Antibody variants against the molybdopterin synthase sulfur carrier subunit

The target is the molybdopterin synthase sulfur carrier subunit from Pseudomonadota: MVKDMNINVKYFASIRDLIGKDSEIFDLNDGADVSDLWDLIIADRNKPAKLLIAVNHEYVGKKHKLKDGDEVAFFPPVTGG

The starting antibody Fv, numbered sequentially along each chain: VH: QVQLQESGPGLVKPSETLSLTCTVSGFTSIYAERHWVRQAPGKGLEWLGVIDQDEFTYYNTPFTSRLTISVDTSKNQFSLKLSSVTAADTAVYYCAREEDDDNIHWGQGTLVTVSS VL: EIVLTQSPDFQSVTPKEKVTITCRASQSVYSYLHWYQQKPDQSPKLLIKHASELESGIPSRFSGSGSGTDFTLTINSLEAEDAATYYCQQALFYPETFGQGTKLEIK

The two are predicted to dock like this:
């Protein structure tokens, strides 16, 4: 299957505990957004509330389009947001 | 100060749609999750669902086929629609708004009675 | 779904006494558990967030402890105004859930 993007994913705090990994690499088709990536990651697990996302160290929403080589961090909301 | 106020009909007939609006006043942070919670008379709190800052929704399992939560950011409002109501849906309905550090504000609640 | 079970369901308490309310989660919520106070005809009022963080404006006689699955709300010297129903809440995973409530009355 052809994949257009390679995404480096990092997990923090309760998200890391839920996923069971510190990091992971995903291959996605061109045009995918963060929500598409998250759906793949979470699959049939308990869905975390109040998910925060950063791409390349900047906060983004779930509709943010991904690019090849992006670093995506998933974590829960914390004090000082 | 952030304040929330529920509005809508206090009486709804069985099989019809319960419709409520929560109006938010004051300054709000960029991060906001908007929740609906209800409490039947003499009972505990029941979480209904949420619409997040990206307008994605999650509905509690018993309500997935009947519940719609929506937001109108231009009016600082979010809404609840619960279709096909029965007497079991009689409750005080609360809206709540949560910011990024678990800073949550509640409305005062509005009683909705489902009766012929 | 994470079930939160509170104990006791009801307690009648003499003023100035220490009150302990427990909340047990059916699976770990780490420290992401909150405590609310609700008086008749009022909305819930947040007391404690993240198991032990006292909310601004809440009297210091309230405290919270615990992590994982076992949590405790403590009122160190009960006052008459503390008569209310208390709920624990987990908001870490969807669907969010509340405990069934603990009603405190003054003797």
């Amino acid at each position: 299957m052809v994949k257009d993007m390679n995404i480096n994913v990092k997990y923090f705090a309760s998200i890391r505990d839920l996923i069971g990994k510190d990091s992971e690499i995903f291959d996605l088709n061109d045009g995918a957004d963060v929500s598409d990536l998250w759906d793949l990651i979470i699959a049939d697990r308990n869905k975390p509330a109040k998910l925060l996302i950063a791409v390349n160290h900047e906060y983004v929403g779930k509709k943010h389009k991904l690019k090849d080589g992006d670093e995506v961090a998933f974590f829960p909301p914390v004090t000082g947001g | 100060q952030v304040q929330l106020q529920e509005s809508g009909p206090g009486l709804v007939k069985p099989s019809e749609t319960l419709s409520l609006t929560c109006t938010v006043s004051g300054f709000t942070s960029i991060y906001a999750e908007r929740h609906w919670v209800r409490q039947a008379p003499g009972k505990g709190l029941e979480w209904l669902g949420v619409i997040d800052q990206d307008e994605f929704t999650y509905y509690n399992t018993p309500f997935t086929s009947r519940l719609t939560i929506s937001v109108d950011t231009s009016k600082n409002q979010f809404s609840l629609k619960l279709s096909s109501v029965t007497a079991a849906d009689t409750a005080v309905y609360y809206c709540a708004r949560e910011e990024d550090d678990d800073n949550i504000h509640w409305g005062q609640g509005t009683l909705v009675t489902v009766s012929s | 779904e994470i079930v939160l079970t509170q104990s006791p369901d009801f307690q009648s308490v003499t003023p100035k006494e220490k009150v302990t309310i427990t909340c047990r989660a059916s699976q770990s919520v780490y420290s992401y558990l909150h405590w609310y106070q609700q008086k008749p005809d009022q909305s819930p009022k947040l007391l404690i967030k993240h198991a032990s963080e006292l909310e601004s404006g809440i009297p210091s006689r309230f405290s919270g402890s615990g992590s994982g699955t076992d949590f405790t709300l403590t009122i160190n010297s009960l006052e008459a105004e503390d008569a209310a129903t208390y709920y624990c809440q987990q908001a870490l995973f969807y669907p969010e859930t509340f405990g069934q409530g603990t009603k405190l009355e003054i003797k």

All structures and binding outcomes here are computed predictions, and none is a laboratory measurement.

1. The first variant is VH-unchanged and carries VL Y94L, in CDR-L3. The tyrosine rests against target K47 and A49, and its backbone hydrogen-bonds to that of K47. The prediction flags a possible affinity gain, and this becomes the baseline. Leucine keeps the same contacts. Elsewhere, VL E96 meets target A49, while VH E33 loses its hydrogen bond to target K50 and VL F93 leaves target P48. A smaller hydrophobic side chain may fit better, though the contacts offer no clear explanation.

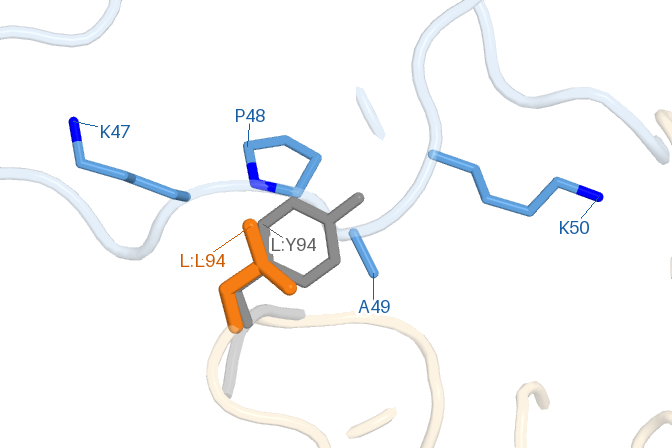
VL Y94L, with the old side chain in gray, the new one in orange, and target K47, P48, A49 and K50 in blue. Each close-up shows one of several predicted models, with close polar atoms joined by dashes; the description keeps to bonds found in a majority of the models.

2. VL L94D puts a negative charge in place of the leucine lying against target K47 and A49. Predicted binding is a step back from the baseline, so leucine stays. Aspartate keeps the backbone hydrogen bond and the A49 contact, and forms a salt bridge with K47. That charge pair probably fails to repay the cost of stripping water from a carboxylate and giving up hydrophobic packing.

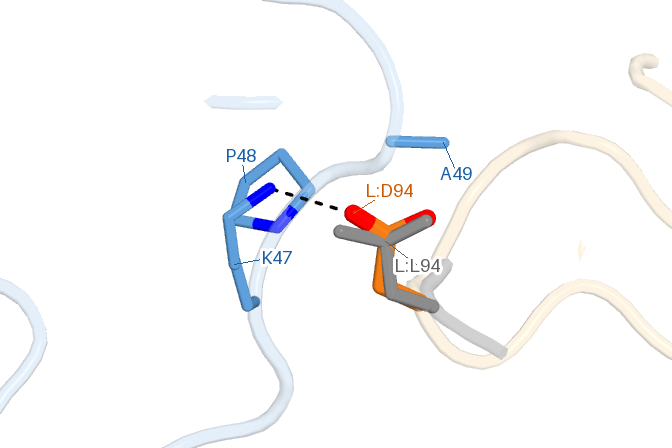
VL L94D beside target K47, P48 and A49.

3. VH D54N swaps an acid for its amide in CDR-H2. The aspartate touches target G61 and K62, hydrogen-bonds to the K62 backbone, and bonds to K63 through its own backbone. The modelled interaction suffers badly, and the replacement is dropped. No reliable bound arrangement emerges, so there are no new contacts to inspect. Since asparagine is nearly the same size, the likely cause is the loss of negative charge, or of a hydrogen bond acceptor, beside these lysines.

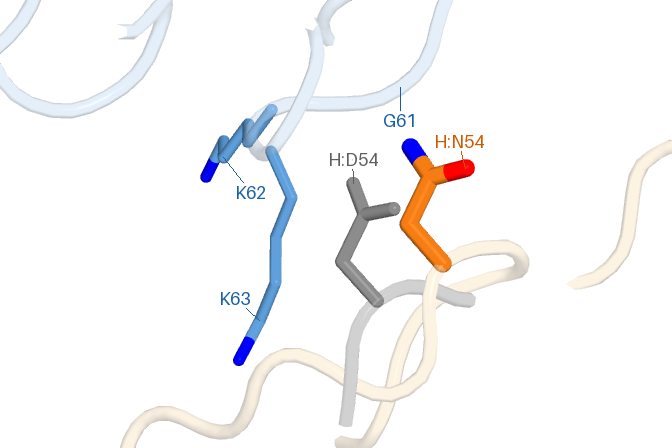
VH D54N with target G61, K62 and K63.

4. VL L94Q tries a neutral polar side chain where leucine meets target K47 and A49. Binding is predicted to be weaker, and the baseline holds. Glutamine retains those contacts and the backbone hydrogen bond, and also reaches target P48, while VL Q27 loses its hydrogen bond to target N46. Together with the aspartate result, this suggests that a nonpolar surface matters more here than extra reach.

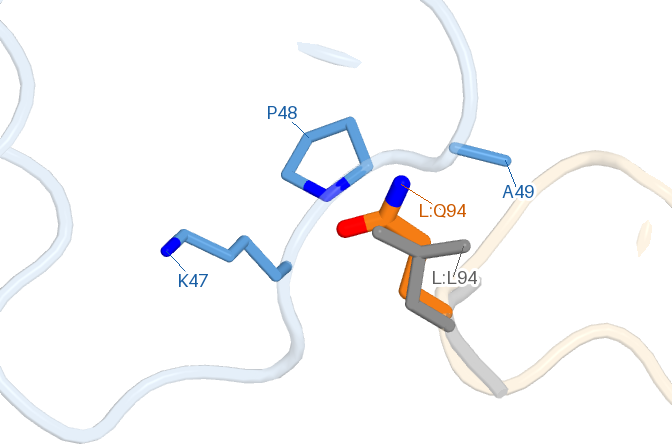
VL L94Q alongside target K47, P48 and A49.

5. VH D102L, in CDR-H3, replaces an aspartate that forms a salt bridge with target K50. The prediction points to little or no effect on affinity, so aspartate stays. Leucine only grazes the lysine. The bridge may be dispensable because VH E98 also supplies K50 with a negative partner.

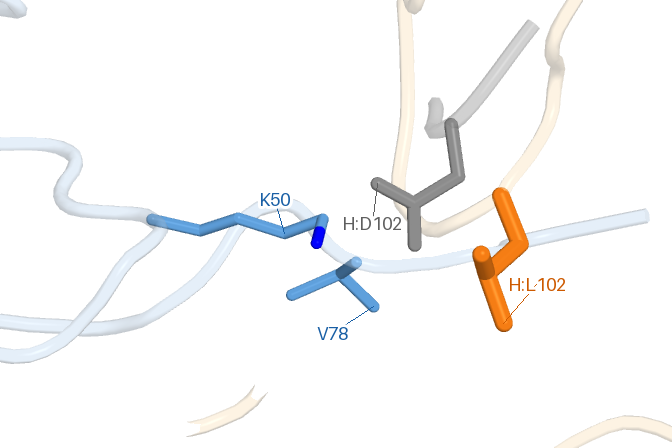
VH D102L with target K50 and V78.

6. VH E33D shortens a CDR-H1 acid that leans against target K50. Computed binding improves on the baseline, and the replacement is carried forward with VL Y94L. Aspartate forms a salt bridge with K50, while VH D102 gives up its own and VL Q27 loses its hydrogen bond to target N46. The shorter side chain plausibly places its charge better for the lysine's amino group.

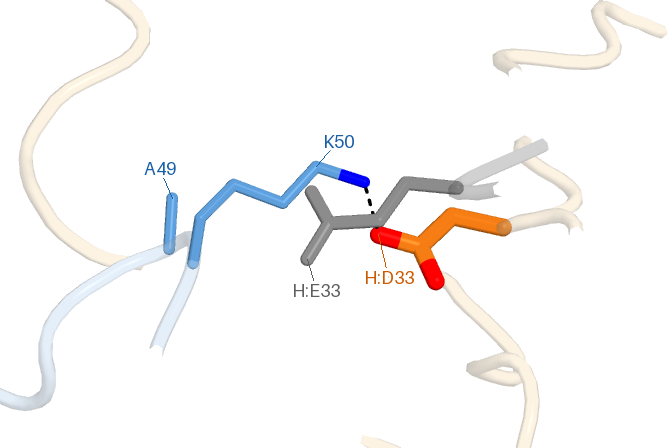
VH E33D beside target A49 and K50.

7. VH F56M exchanges a CDR-H2 ring for a flexible hydrophobic chain. The phenylalanine lies against target S35, K62 and K63. The predicted interaction is essentially unaffected, and the baseline stands. Methionine covers both lysines but misses S35. VL Q27 regains its bond to target N46, while VL Y30 loses target S14 and D17 and VL F93 loses target L18. Either side chain seems able to cover the lysines' hydrocarbon stems.

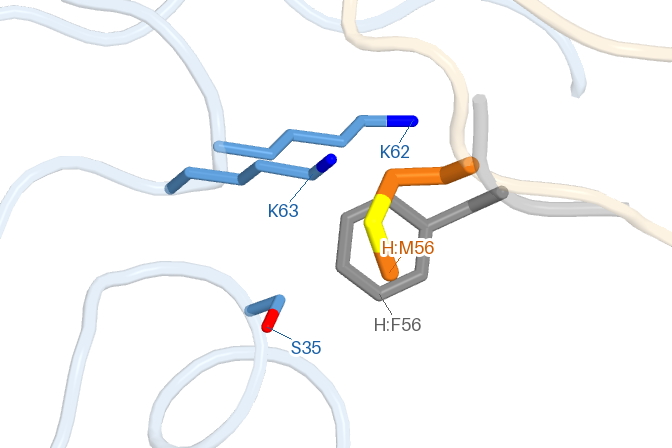
VH F56M with target S35, K62 and K63.

8. VH Y58L, also in CDR-H2, replaces a tyrosine that sits against target K47. Binding is expected to be weaker, so tyrosine is kept. Leucine still touches K47, but VL L94 no longer does. The broad ring may help hold this lysine where both antibody chains can reach it.

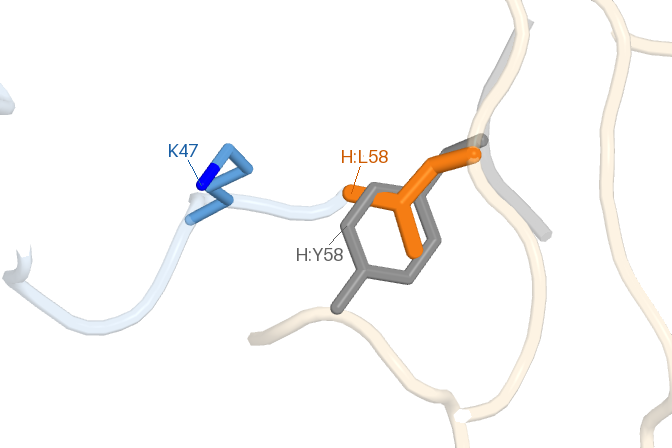
VH Y58L next to target K47.

9. VL E53T changes a CDR-L2 glutamate that only brushes the target's tail at T79, G80 and G81. The prediction signals no real shift in affinity, and the replacement is set aside. Threonine makes no lasting contact with the target. There was probably little to lose in such a light touch on a glycine-rich chain end.

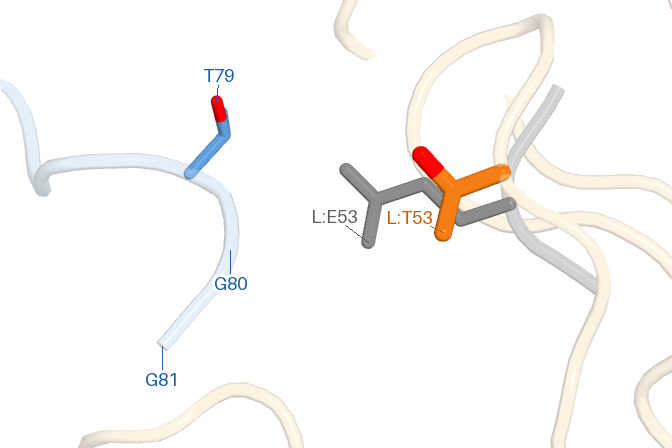
VL E53T with target T79, G80 and G81.

10. VL L94G removes the leucine side chain, which in the current baseline touches target K47, P48 and A49 beside the backbone hydrogen bond to K47. Modelled binding falls far below the baseline, and leucine stays. The antibody cannot be placed on the target with any certainty. Glycine could in principle make the same backbone bond, but it offers almost no packing surface and may leave the loop too mobile.

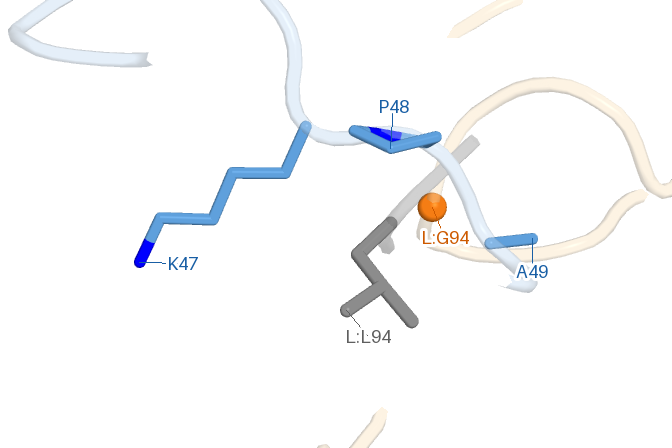
VL L94G with target K47, P48 and A49.

11. VH D102T returns to the CDR-H3 aspartate, which has no stable target contact in the baseline carrying VH E33D. The computed interaction is about the same, so the baseline is unchanged. Threonine does not engage the target either. As with leucine earlier, this suggests that the position contributes little while other acids attend to target K50.

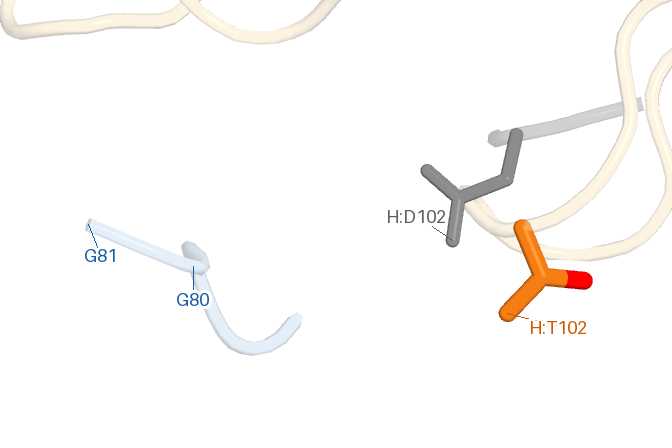
VH D102T with target G80 and G81.

12. VH E98R reverses the charge of a CDR-H3 glutamate that lies along target K50 and forms a salt bridge with it. Predicted binding is about the same, and glutamate stays. Arginine hardly reaches the lysine, but VH D100 now forms a salt bridge with it. This acid-rich loop appears to absorb the reversal by offering another carboxylate.

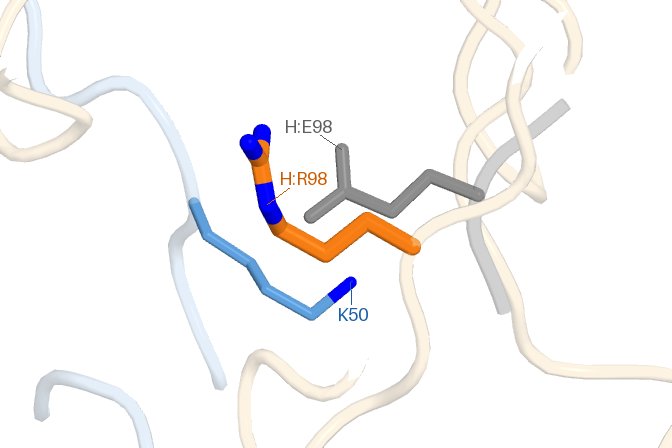
VH E98R near target K50.

13. VL E53H puts a ring in place of the glutamate that skims target T79, G80 and G81. The prediction marks it as possibly neutral for affinity, and it is not carried forward. Histidine makes only a glancing contact with G80. With threonine also tolerated, this position probably sits too near the edge of the interface to matter much.

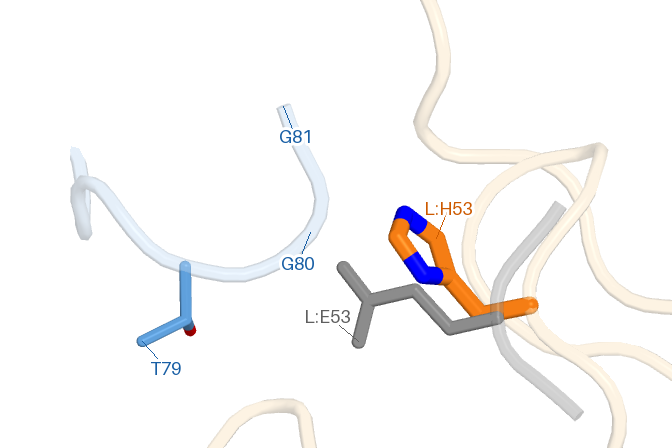
VL E53H alongside target T79, G80 and G81.

14. VH D52M places a hydrophobic side chain where a CDR-H2 aspartate forms a salt bridge with target K62. Predicted binding drops steeply from the baseline, so aspartate remains. The variant yields no trustworthy complex. A reasonable inference is that K62 needs a countercharge here and that, unlike target K50, it finds no adequate substitute.

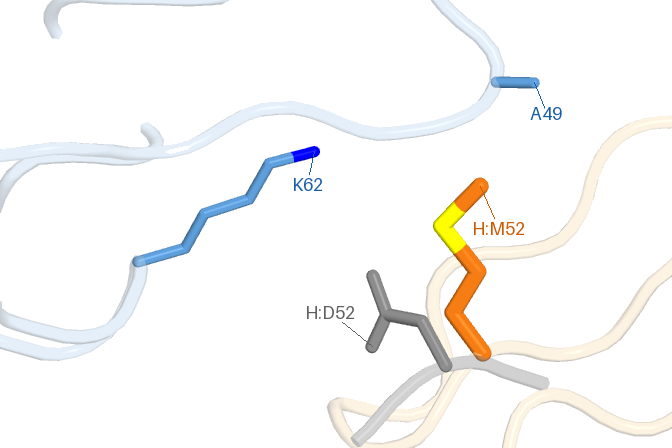
VH D52M with target A49 and K62.

15. VL Y30N shrinks a CDR-L1 tyrosine that touches S14 and hydrogen-bonds to D17, both in a helical part of the target. The modelled interaction is largely unaffected, and tyrosine stays. Asparagine keeps only a faint contact with S14, while VL Q27 recovers its hydrogen bond to target N46. That bond may compensate, or the helix contacts may simply be worth little.

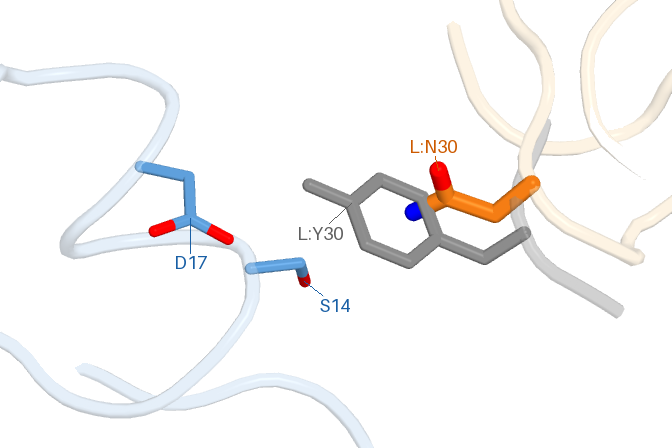
VL Y30N beside target S14 and D17.

16. VL E96L, in CDR-L3, replaces a glutamate that rests against target A49. Predicted binding is stronger, and this variant becomes the baseline. Leucine makes only slight contact with A49, VH D33 loses its salt bridge to target K50, and VL L94 stops packing against target K47. These contacts do not explain the gain. One possibility is that removing a charge beside a nonpolar alanine lowers the cost of excluding water.

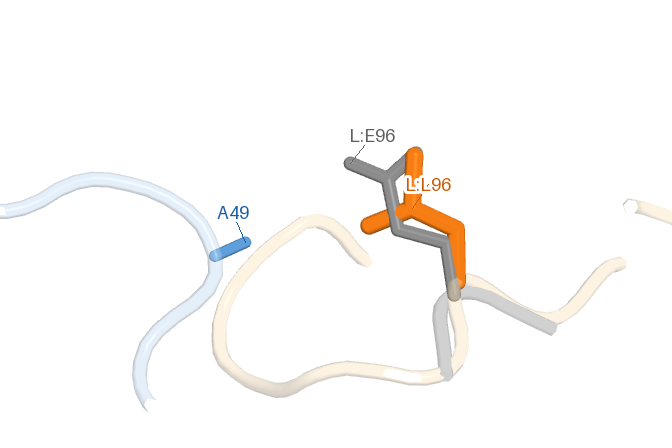
VL E96L near target A49.

The best design overall is VH E33D + VL Y94L + VL E96L. It is predicted to bind far better than the start, and its interface is modelled with confidence.

Its sequence: VH: QVQLQESGPGLVKPSETLSLTCTVSGFTSIYADRHWVRQAPGKGLEWLGVIDQDEFTYYNTPFTSRLTISVDTSKNQFSLKLSSVTAADTAVYYCAREEDDDNIHWGQGTLVTVSS VL: EIVLTQSPDFQSVTPKEKVTITCRASQSVYSYLHWYQQKPDQSPKLLIKHASELESGIPSRFSGSGSGTDFTLTINSLEAEDAATYYCQQALFLPLTFGQGTKLEIK

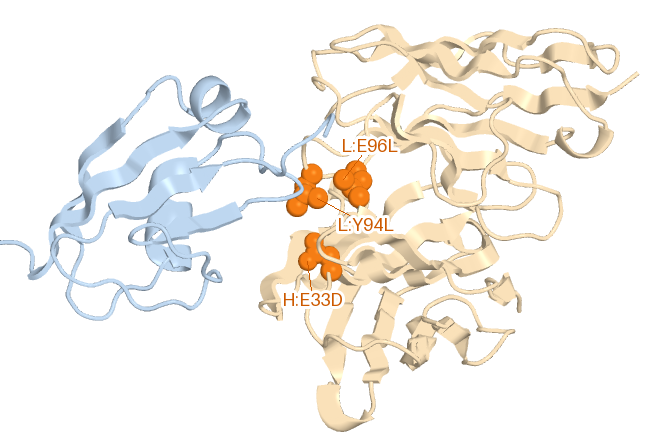
The whole final complex, with the target in pale blue, the binder in pale orange, and the side chains that differ from the start as orange spheres.

What does this target want from a binder? The predictions favor acids facing target K62 and K63. VH D52 supplies a salt bridge and VH D54 supplies hydrogen bonds, and the uncharged replacement tried at each carries a large predicted penalty. Beside them, VH position 56 covers the lysines about equally well with phenylalanine or methionine.

Along the target loop from N46 to K50, the predictions favor backbone pairing surrounded by nonpolar side chains. VL L92 and L94 hydrogen-bond to the backbones of target A49 and K47, respectively, while VL F93 lies against target L18, N46 and P48. Leucine is the best of the residues tried at VL 94 and is preferred to glutamate at VL 96. At VH 58, against target K47, tyrosine is preferred to leucine.

Target K50 draws acidic partners, but which one seems negotiable. Aspartate is favored over glutamate at VH 33, yet the final salt bridges come from VH E98 and D102. Those two positions, along with VL 30 and VL 53, tolerate the single replacements tried without any predicted gain.

The predictions argue against neutralizing VH D52 or D54, trading the VH Y58 ring for leucine, or putting aspartate, glutamine or especially glycine at VL 94.